A glutamate on a helix is the polar landmark of this binding site, taking hydrogen bonds from the starting nanobody beside a patch of alanine, leucine and valine. The target is an HMA domain-containing protein from Cyanophyceae.

Target sequence: MTVEIKVTSMVCQACANTVTKAIKSLDAEADIKINLETKIVNINGTPSETEIKEAIAAVGHTVD

Starting nanobody: QVQLVESGGGLAQAGGSLRLSCAASGRTDSIAIMAWFRQPPGKEREFVAAGEWNGGSTYYADSVKGRFTISRDNAKNTVYLQMNSLKPEDTAVYYCAALLRLSSRGGERSLYWGQGTQVTVSS

Predicted complex (target, then binder):
Amino acid sequence: MTVEIKVTSMVCQACANTVTKAIKSLDAEADIKINLETKIVNINGTPSETEIKEAIAAVGHTVD
Amino acid sequence: QVQLVESGGGLAQAGGSLRLSCAASGRTDSIAIMAWFRQPPGKEREFVAAGEWNGGSTYYADSVKGRFTISRDNAKNTVYLQMNSLKPEDTAVYYCAALLRLSSRGGERSLYWGQGTQVTVSS
């Protein structure tokens, strides 16, 4: 399942790494692509959009 | 399922310290991240701190960085928030949250919350 989420607080590679780690803690095999210019995160894996948003929020980032 | 119980809240003076505890029970071996959030009076809940359950990275909101420390007692399934140099602006209900690994749960809710503990900092 592919999920697309905009993470407005994500401004640098360190932020992208943190978001990636949070999603990987849900599903270590998730395929994650991040575009820092658009702030779009594309996730292919098992977690739902709601679960991914919860993971991103849990590490202090803001999801649109 | 995980149950979270916060404790250690109370009244503090500005410049003082408090230590919050969050005791986790249930499926604690599924926890990936533990976090603290707070809800100030009349405001939305906001992020305070988080840490990876098995150690590693910790994360802090800019407003608490350098003053608050998240830690964990591996033997007790308990996470702490040490709050130093308290300010009246830190007044809020503090919530513990646990993010569970999804691969073992098949789509159940991944984020669980405690009931909250009140912290009041007077000037």

That glutamate is target Glu54, and the nanobody meets it with its CDR3 loop. Numbering runs sequentially along each chain, without an antibody scheme. All structures and outcomes here are computed, and none has been confirmed by experiment. Each mutant changes the nanobody and is compared with the parent sequence, the best design so far.

## Mutant 1: Arg101

Is the arginine 101 to threonine mutant going to bind worse?

Prediction: No, about equally. Either residue at this CDR3 position only grazes target Ser25 and Leu26, so the long, charged side chain seems dispensable. The parent sequence stays.

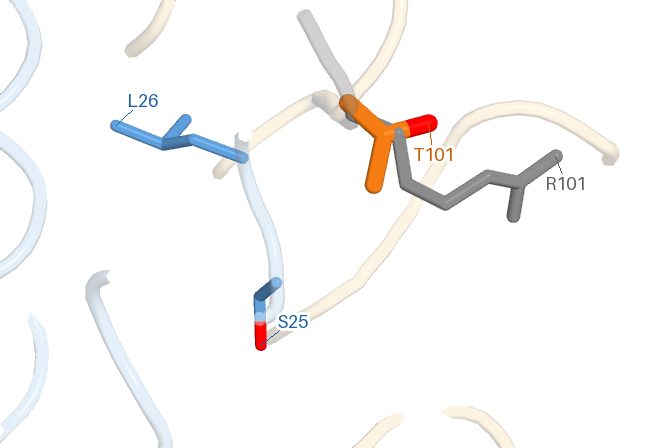
Arginine 101 (gray) to threonine (orange), with target Ser25 and Leu26 in blue. The close-ups each come from a single predicted structure, whose polar contacts are dashed; the text follows the consensus of the predictions, so the two can differ.

## Mutant 2: Gly107

Could glycine 107 to serine boost affinity?

Prediction: No, binding likely stays level. This CDR3 glycine has no lasting contact with the target, and serine merely brushes target Glu51. Glycine is kept.

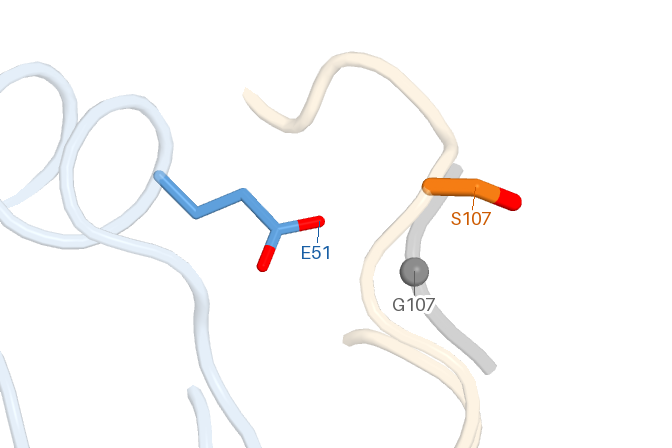
Glycine 107 to serine, with target Glu51.

## Mutant 3: Leu102

Would leucine 102 to isoleucine compromise the nanobody's hold?

Prediction: Unlikely; the hold probably stays the same. In CDR3, leucine rests against target Pro47 and Glu51. Isoleucine keeps Pro47 and trades Glu51 for target Leu26, where the backbones also form a hydrogen bond. Target Ala58 switches partners from nanobody Leu99 to Phe47. Gains and losses appear to cancel, and leucine stays.

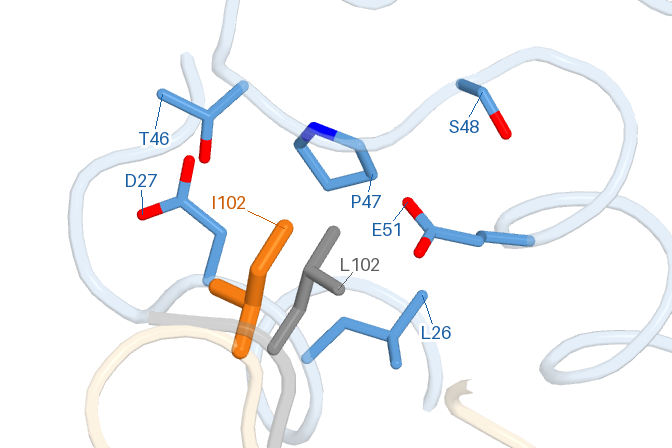
Leucine 102 to isoleucine, with target Leu26, Pro47 and Glu51.

## Mutant 4: Arg101

Does arginine 101 to glutamine weaken or strengthen binding?

Prediction: Neither; it's steady. Glutamine just skims target Ser25, again suggesting a peripheral position. The parent sequence is unchanged.

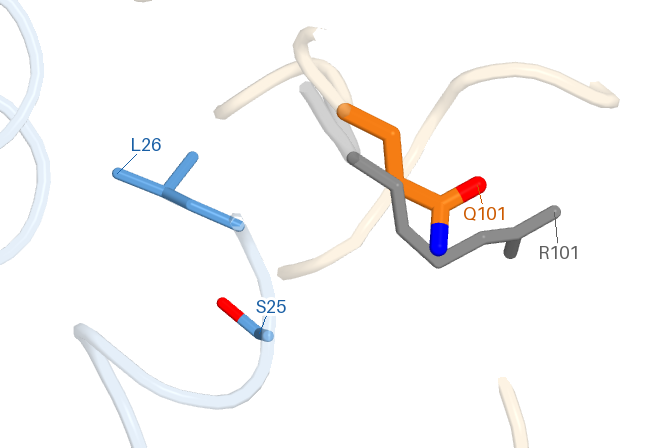
Arginine 101 to glutamine, with target Ser25 and Leu26.

## Mutant 5: Leu102

Is the leucine 102 to proline mutant going to bind worse?

Prediction: No, better. Proline keeps target Glu51 and exchanges Pro47 for Leu26, while nanobody Leu99 loses target Ala58. Isoleucine also reaches Leu26 without benefit, so that contact alone is an unlikely explanation. Proline's ring restricts the backbone and may steady CDR3 in a shape that fits. Pro102 is carried forward.

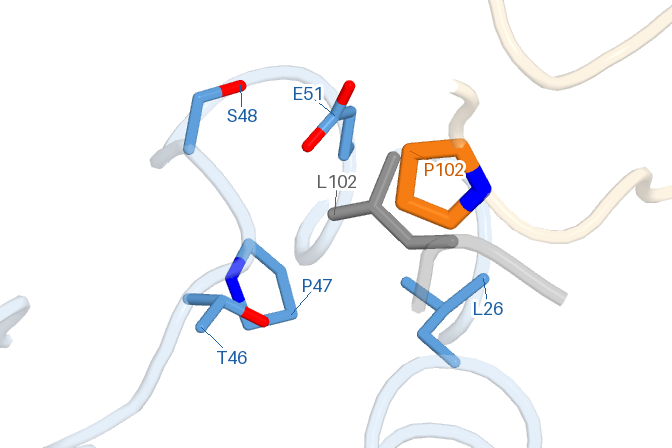
Leucine 102 to proline, with target Leu26, Pro47 and Glu51.

## Mutant 6: Tyr59 and Ser110

Could tyrosine 59 to leucine, together with serine 110 to glycine, boost affinity?

Prediction: No, it likely reduces binding. In CDR2, leucine meets target Thr18 and Val59, as tyrosine does. In CDR3, glycine loses serine's backbone hydrogen bond to target Glu54, although nanobody Arg109 gains a salt bridge to target Glu51. A looser loop or the missing aromatic ring could be responsible, and the pair cannot tell us which. Both substitutions are dropped.

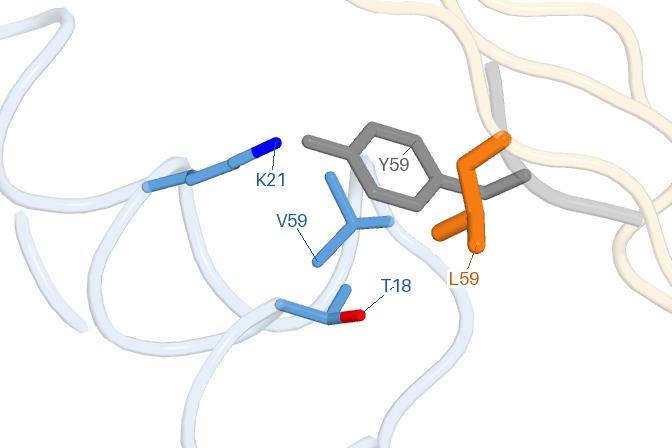
Tyrosine 59 to leucine, with target Thr18, Lys21 and Val59.

## Mutant 7: Leu99 and Ser110

Would leucine 99 to arginine, plus serine 110 to asparagine, compromise the hold?

Prediction: Yes, likely severely. In the parent sequence, CDR3's Leu99 nestles against target Leu26, Glu54 and Ala55, and the Ser110 backbone bonds to Glu54. The mutant cannot be placed reliably on the target, so its contacts are unknown. Burying a charge in a greasy patch is a plausible cost, but asparagine may contribute too. Neither is kept.

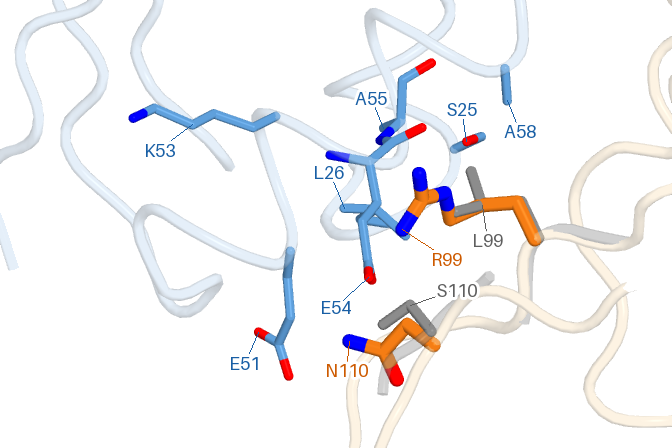
Leucine 99 to arginine and serine 110 to asparagine, overlaid on the parent's pose, with target Leu26, Glu54 and Ala55.

## Mutant 8: Arg109

Does arginine 109 to histidine weaken or strengthen binding?

Prediction: Neither; it's steady. This CDR3 arginine hardly reaches target Glu54, whereas histidine lies against it and forms a hydrogen bond. The closer contact brings no evident benefit, and the parent sequence stays.

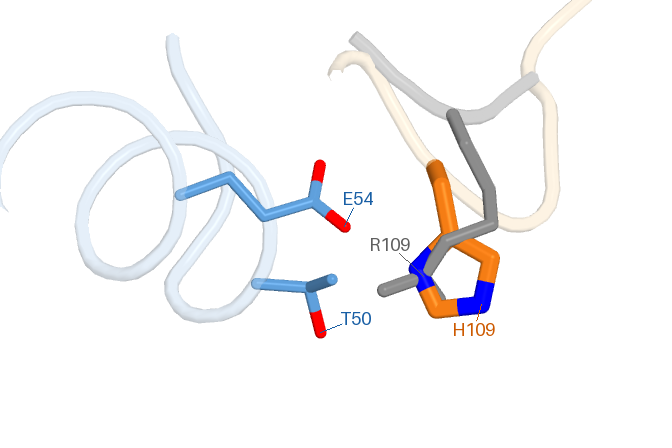
Arginine 109 to histidine, with target Thr50 and Glu54.

## Mutant 9: Glu108 and Arg109

Is a mutant combining glutamate 108 to lysine with arginine 109 to histidine going to bind worse?

Prediction: No, better. Histidine again bonds to target Glu54, but it is neutral alone, which points to lysine or the pairing. Nanobody Glu108 brushes target Glu51, and lysine only lightly touches Ser48, Thr50 and Glu51. Charges act at a distance, so replacing repulsion with attraction near this acidic stretch may explain the gain. Both substitutions are carried forward.

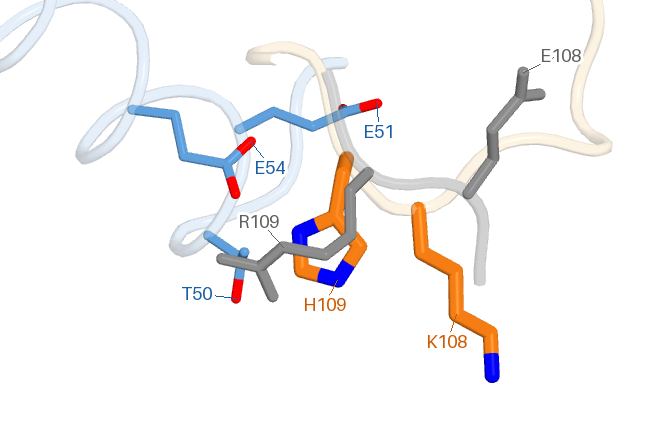
Glutamate 108 to lysine and arginine 109 to histidine, with target Thr50, Glu51 and Glu54.

## Mutant 10: Ser110

Could serine 110 to glutamate boost affinity?

Prediction: No, it likely reduces binding sharply. Serine now sits against target Glu51, hydrogen bonding to that residue's backbone and to Glu54. No trustworthy arrangement emerges for the mutant. A larger, negative side chain probably fits poorly between those target glutamates. Serine stays.

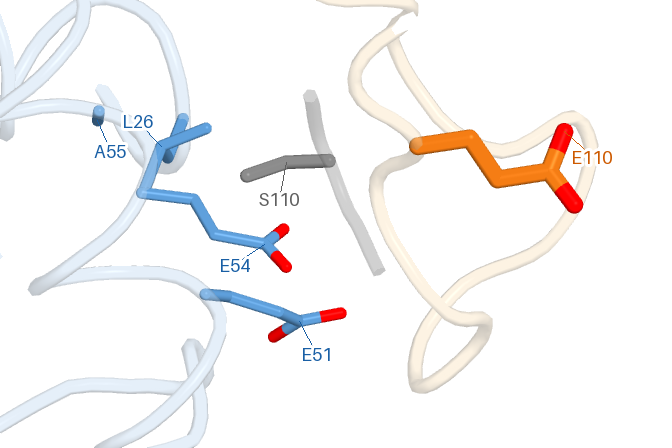
Serine 110 to glutamate, with target Leu26, Glu51, Glu54 and Ala55.

## Mutant 11: Lys108

Would lysine 108 to tyrosine compromise the hold?

Prediction: Yes, it likely would. Tyrosine retains a glancing contact with target Glu51 and loses those with Ser48 and Thr50. Since all are faint, the missing positive charge is the likelier cause. Lysine is kept.

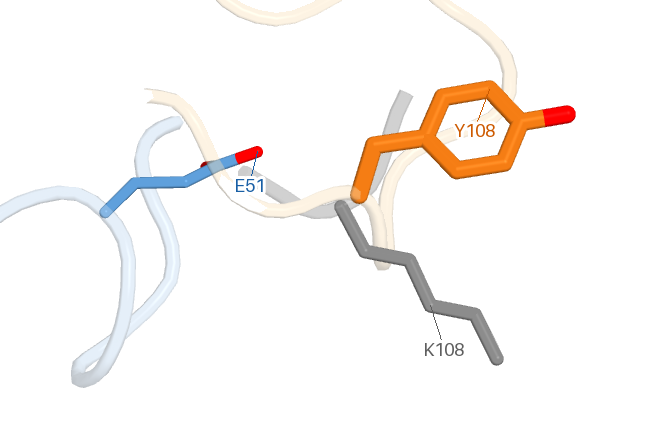
Lysine 108 to tyrosine, with target Glu51.

## Mutant 12: Ile33

Does isoleucine 33 to phenylalanine weaken or strengthen binding?

Prediction: It strengthens it. This CDR1 isoleucine leans on target Ala22, while phenylalanine spans Lys21, Ser25 and Val59. The broad ring seems to cover more of the helical surface. Phe33 joins the parent sequence.

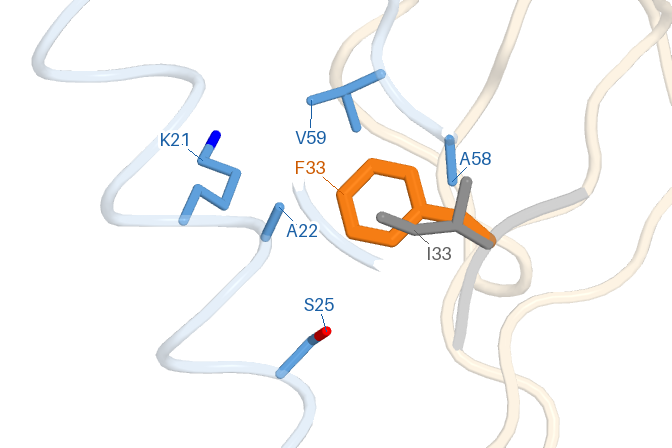
Isoleucine 33 to phenylalanine, with target Lys21, Ala22, Ser25 and Val59.

## Mutant 13: His109

Is the histidine 109 to arginine mutant going to bind worse?

Prediction: No, about equally. Arginine gives up the hydrogen bond to target Glu54 and only skims Thr50, Glu51 and Glu54, while nanobody Glu52 gains contact with target Lys21. This reversal suggests that Lys108 supplies the gain in mutant 9. His109 remains.

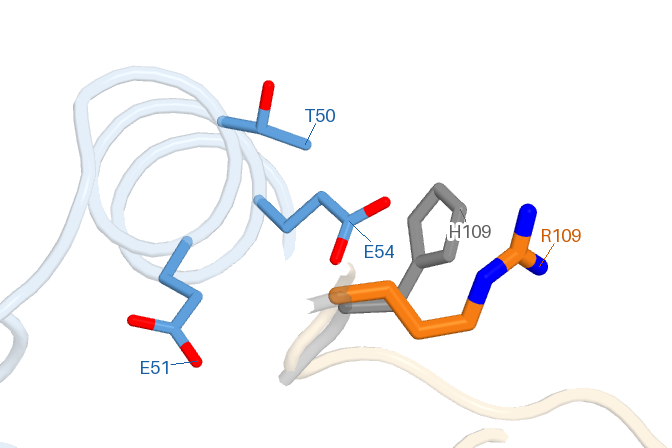
Histidine 109 to arginine, with target Thr50, Glu51 and Glu54.

## Mutant 14: Phe33

Could phenylalanine 33 to tyrosine boost affinity?

Prediction: Yes, it likely boosts binding. The ring keeps target Ser25 and Val59 and exchanges Lys21 for Ala22. No hydrogen bond to the target appears for the added hydroxyl, so the ring may simply sit better, though the contacts leave the cause open. Tyr33 is carried forward.

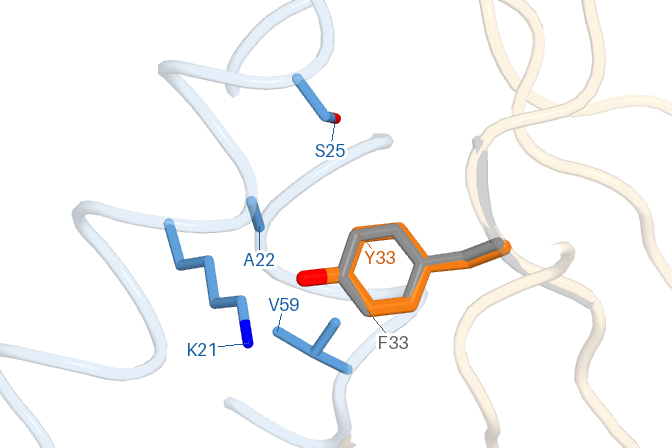
Phenylalanine 33 to tyrosine, with target Lys21, Ala22, Ser25 and Val59.

## Mutant 15: Ser57

Would serine 57 to aspartate compromise the hold?

Prediction: Unlikely; the hold probably stays the same. A hydrogen bond from CDR2 to target Lys21 becomes a salt bridge. Nanobody Glu52 already pairs with that lysine in the parent sequence, so another acid may add little. Serine stays.

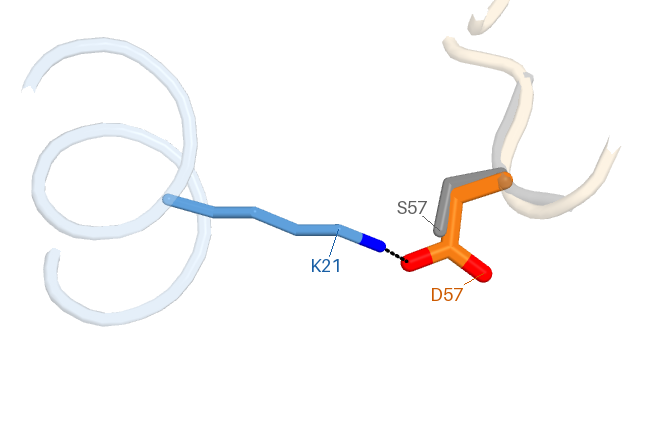
Serine 57 to aspartate, with target Lys21.

## Mutant 16: Asp29

Does aspartate 29 to serine weaken or strengthen binding?

Prediction: Neither; it's steady. This CDR1 position makes no consistent target contact with either side chain. Aspartate is kept.

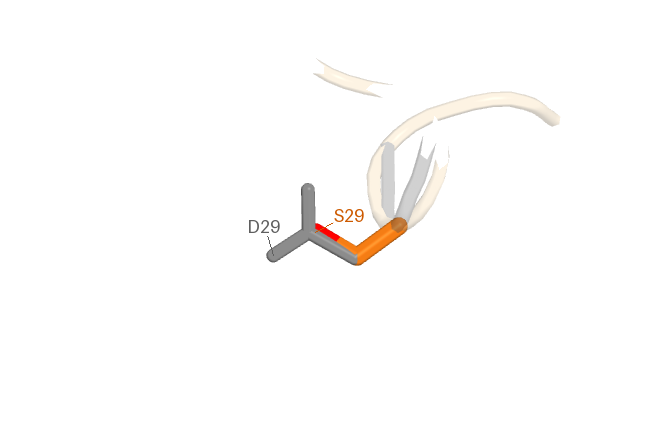
Aspartate 29 to serine, with no target residue near enough to show.

## What the predictions favor

The best design is mutant 14, predicted to bind far better than the starting nanobody. It carries isoleucine 33 to tyrosine, leucine 102 to proline, glutamate 108 to lysine and arginine 109 to histidine.

Final sequence: QVQLVESGGGLAQAGGSLRLSCAASGRTDSIAYMAWFRQPPGKEREFVAAGEWNGGSTYYADSVKGRFTISRDNAKNTVYLQMNSLKPEDTAVYYCAALLRPSSRGGKHSLYWGQGTQVTVSS

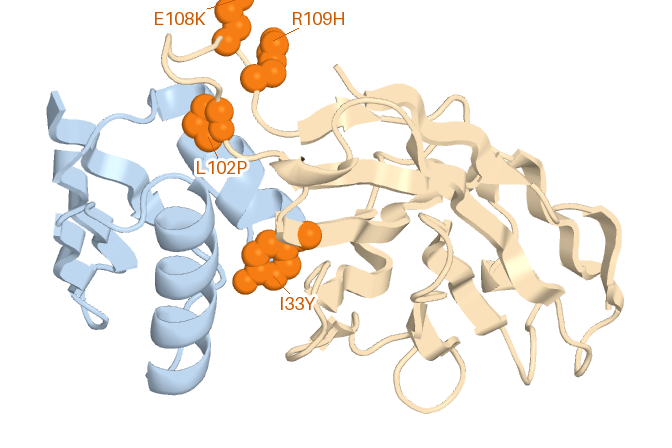
The final complex, with the target pale blue, the nanobody pale orange and the substituted side chains as orange spheres.

The predictions favor broad nonpolar cover for the target's helices. That means an aromatic ring at nanobody position 33, preferably tyrosine, over target Ala22, Ser25 and Val59, and proline at 102 against target Leu26 and Glu51. Nanobody Phe47, Tyr59, Leu99 and Leu111 complete this surface, though none is tested alone.

Near target Glu51 and Glu54, they favor a positive lysine at nanobody position 108 and a small, hydrogen-bonding serine at 110. Target Lys21 seems adequately served by nanobody Glu52 and Ser57. Nanobody positions 29, 57, 101, 107 and 109 tolerate the alternatives tried, even when those add a hydrogen bond or salt bridge that looks like a gain.

The predictions argue most clearly against glutamate at 110, and also disfavor glutamate or tyrosine at 108. Arginine at 99 and leucine at 59 deserve caution, although each appears only alongside the loss of Ser110.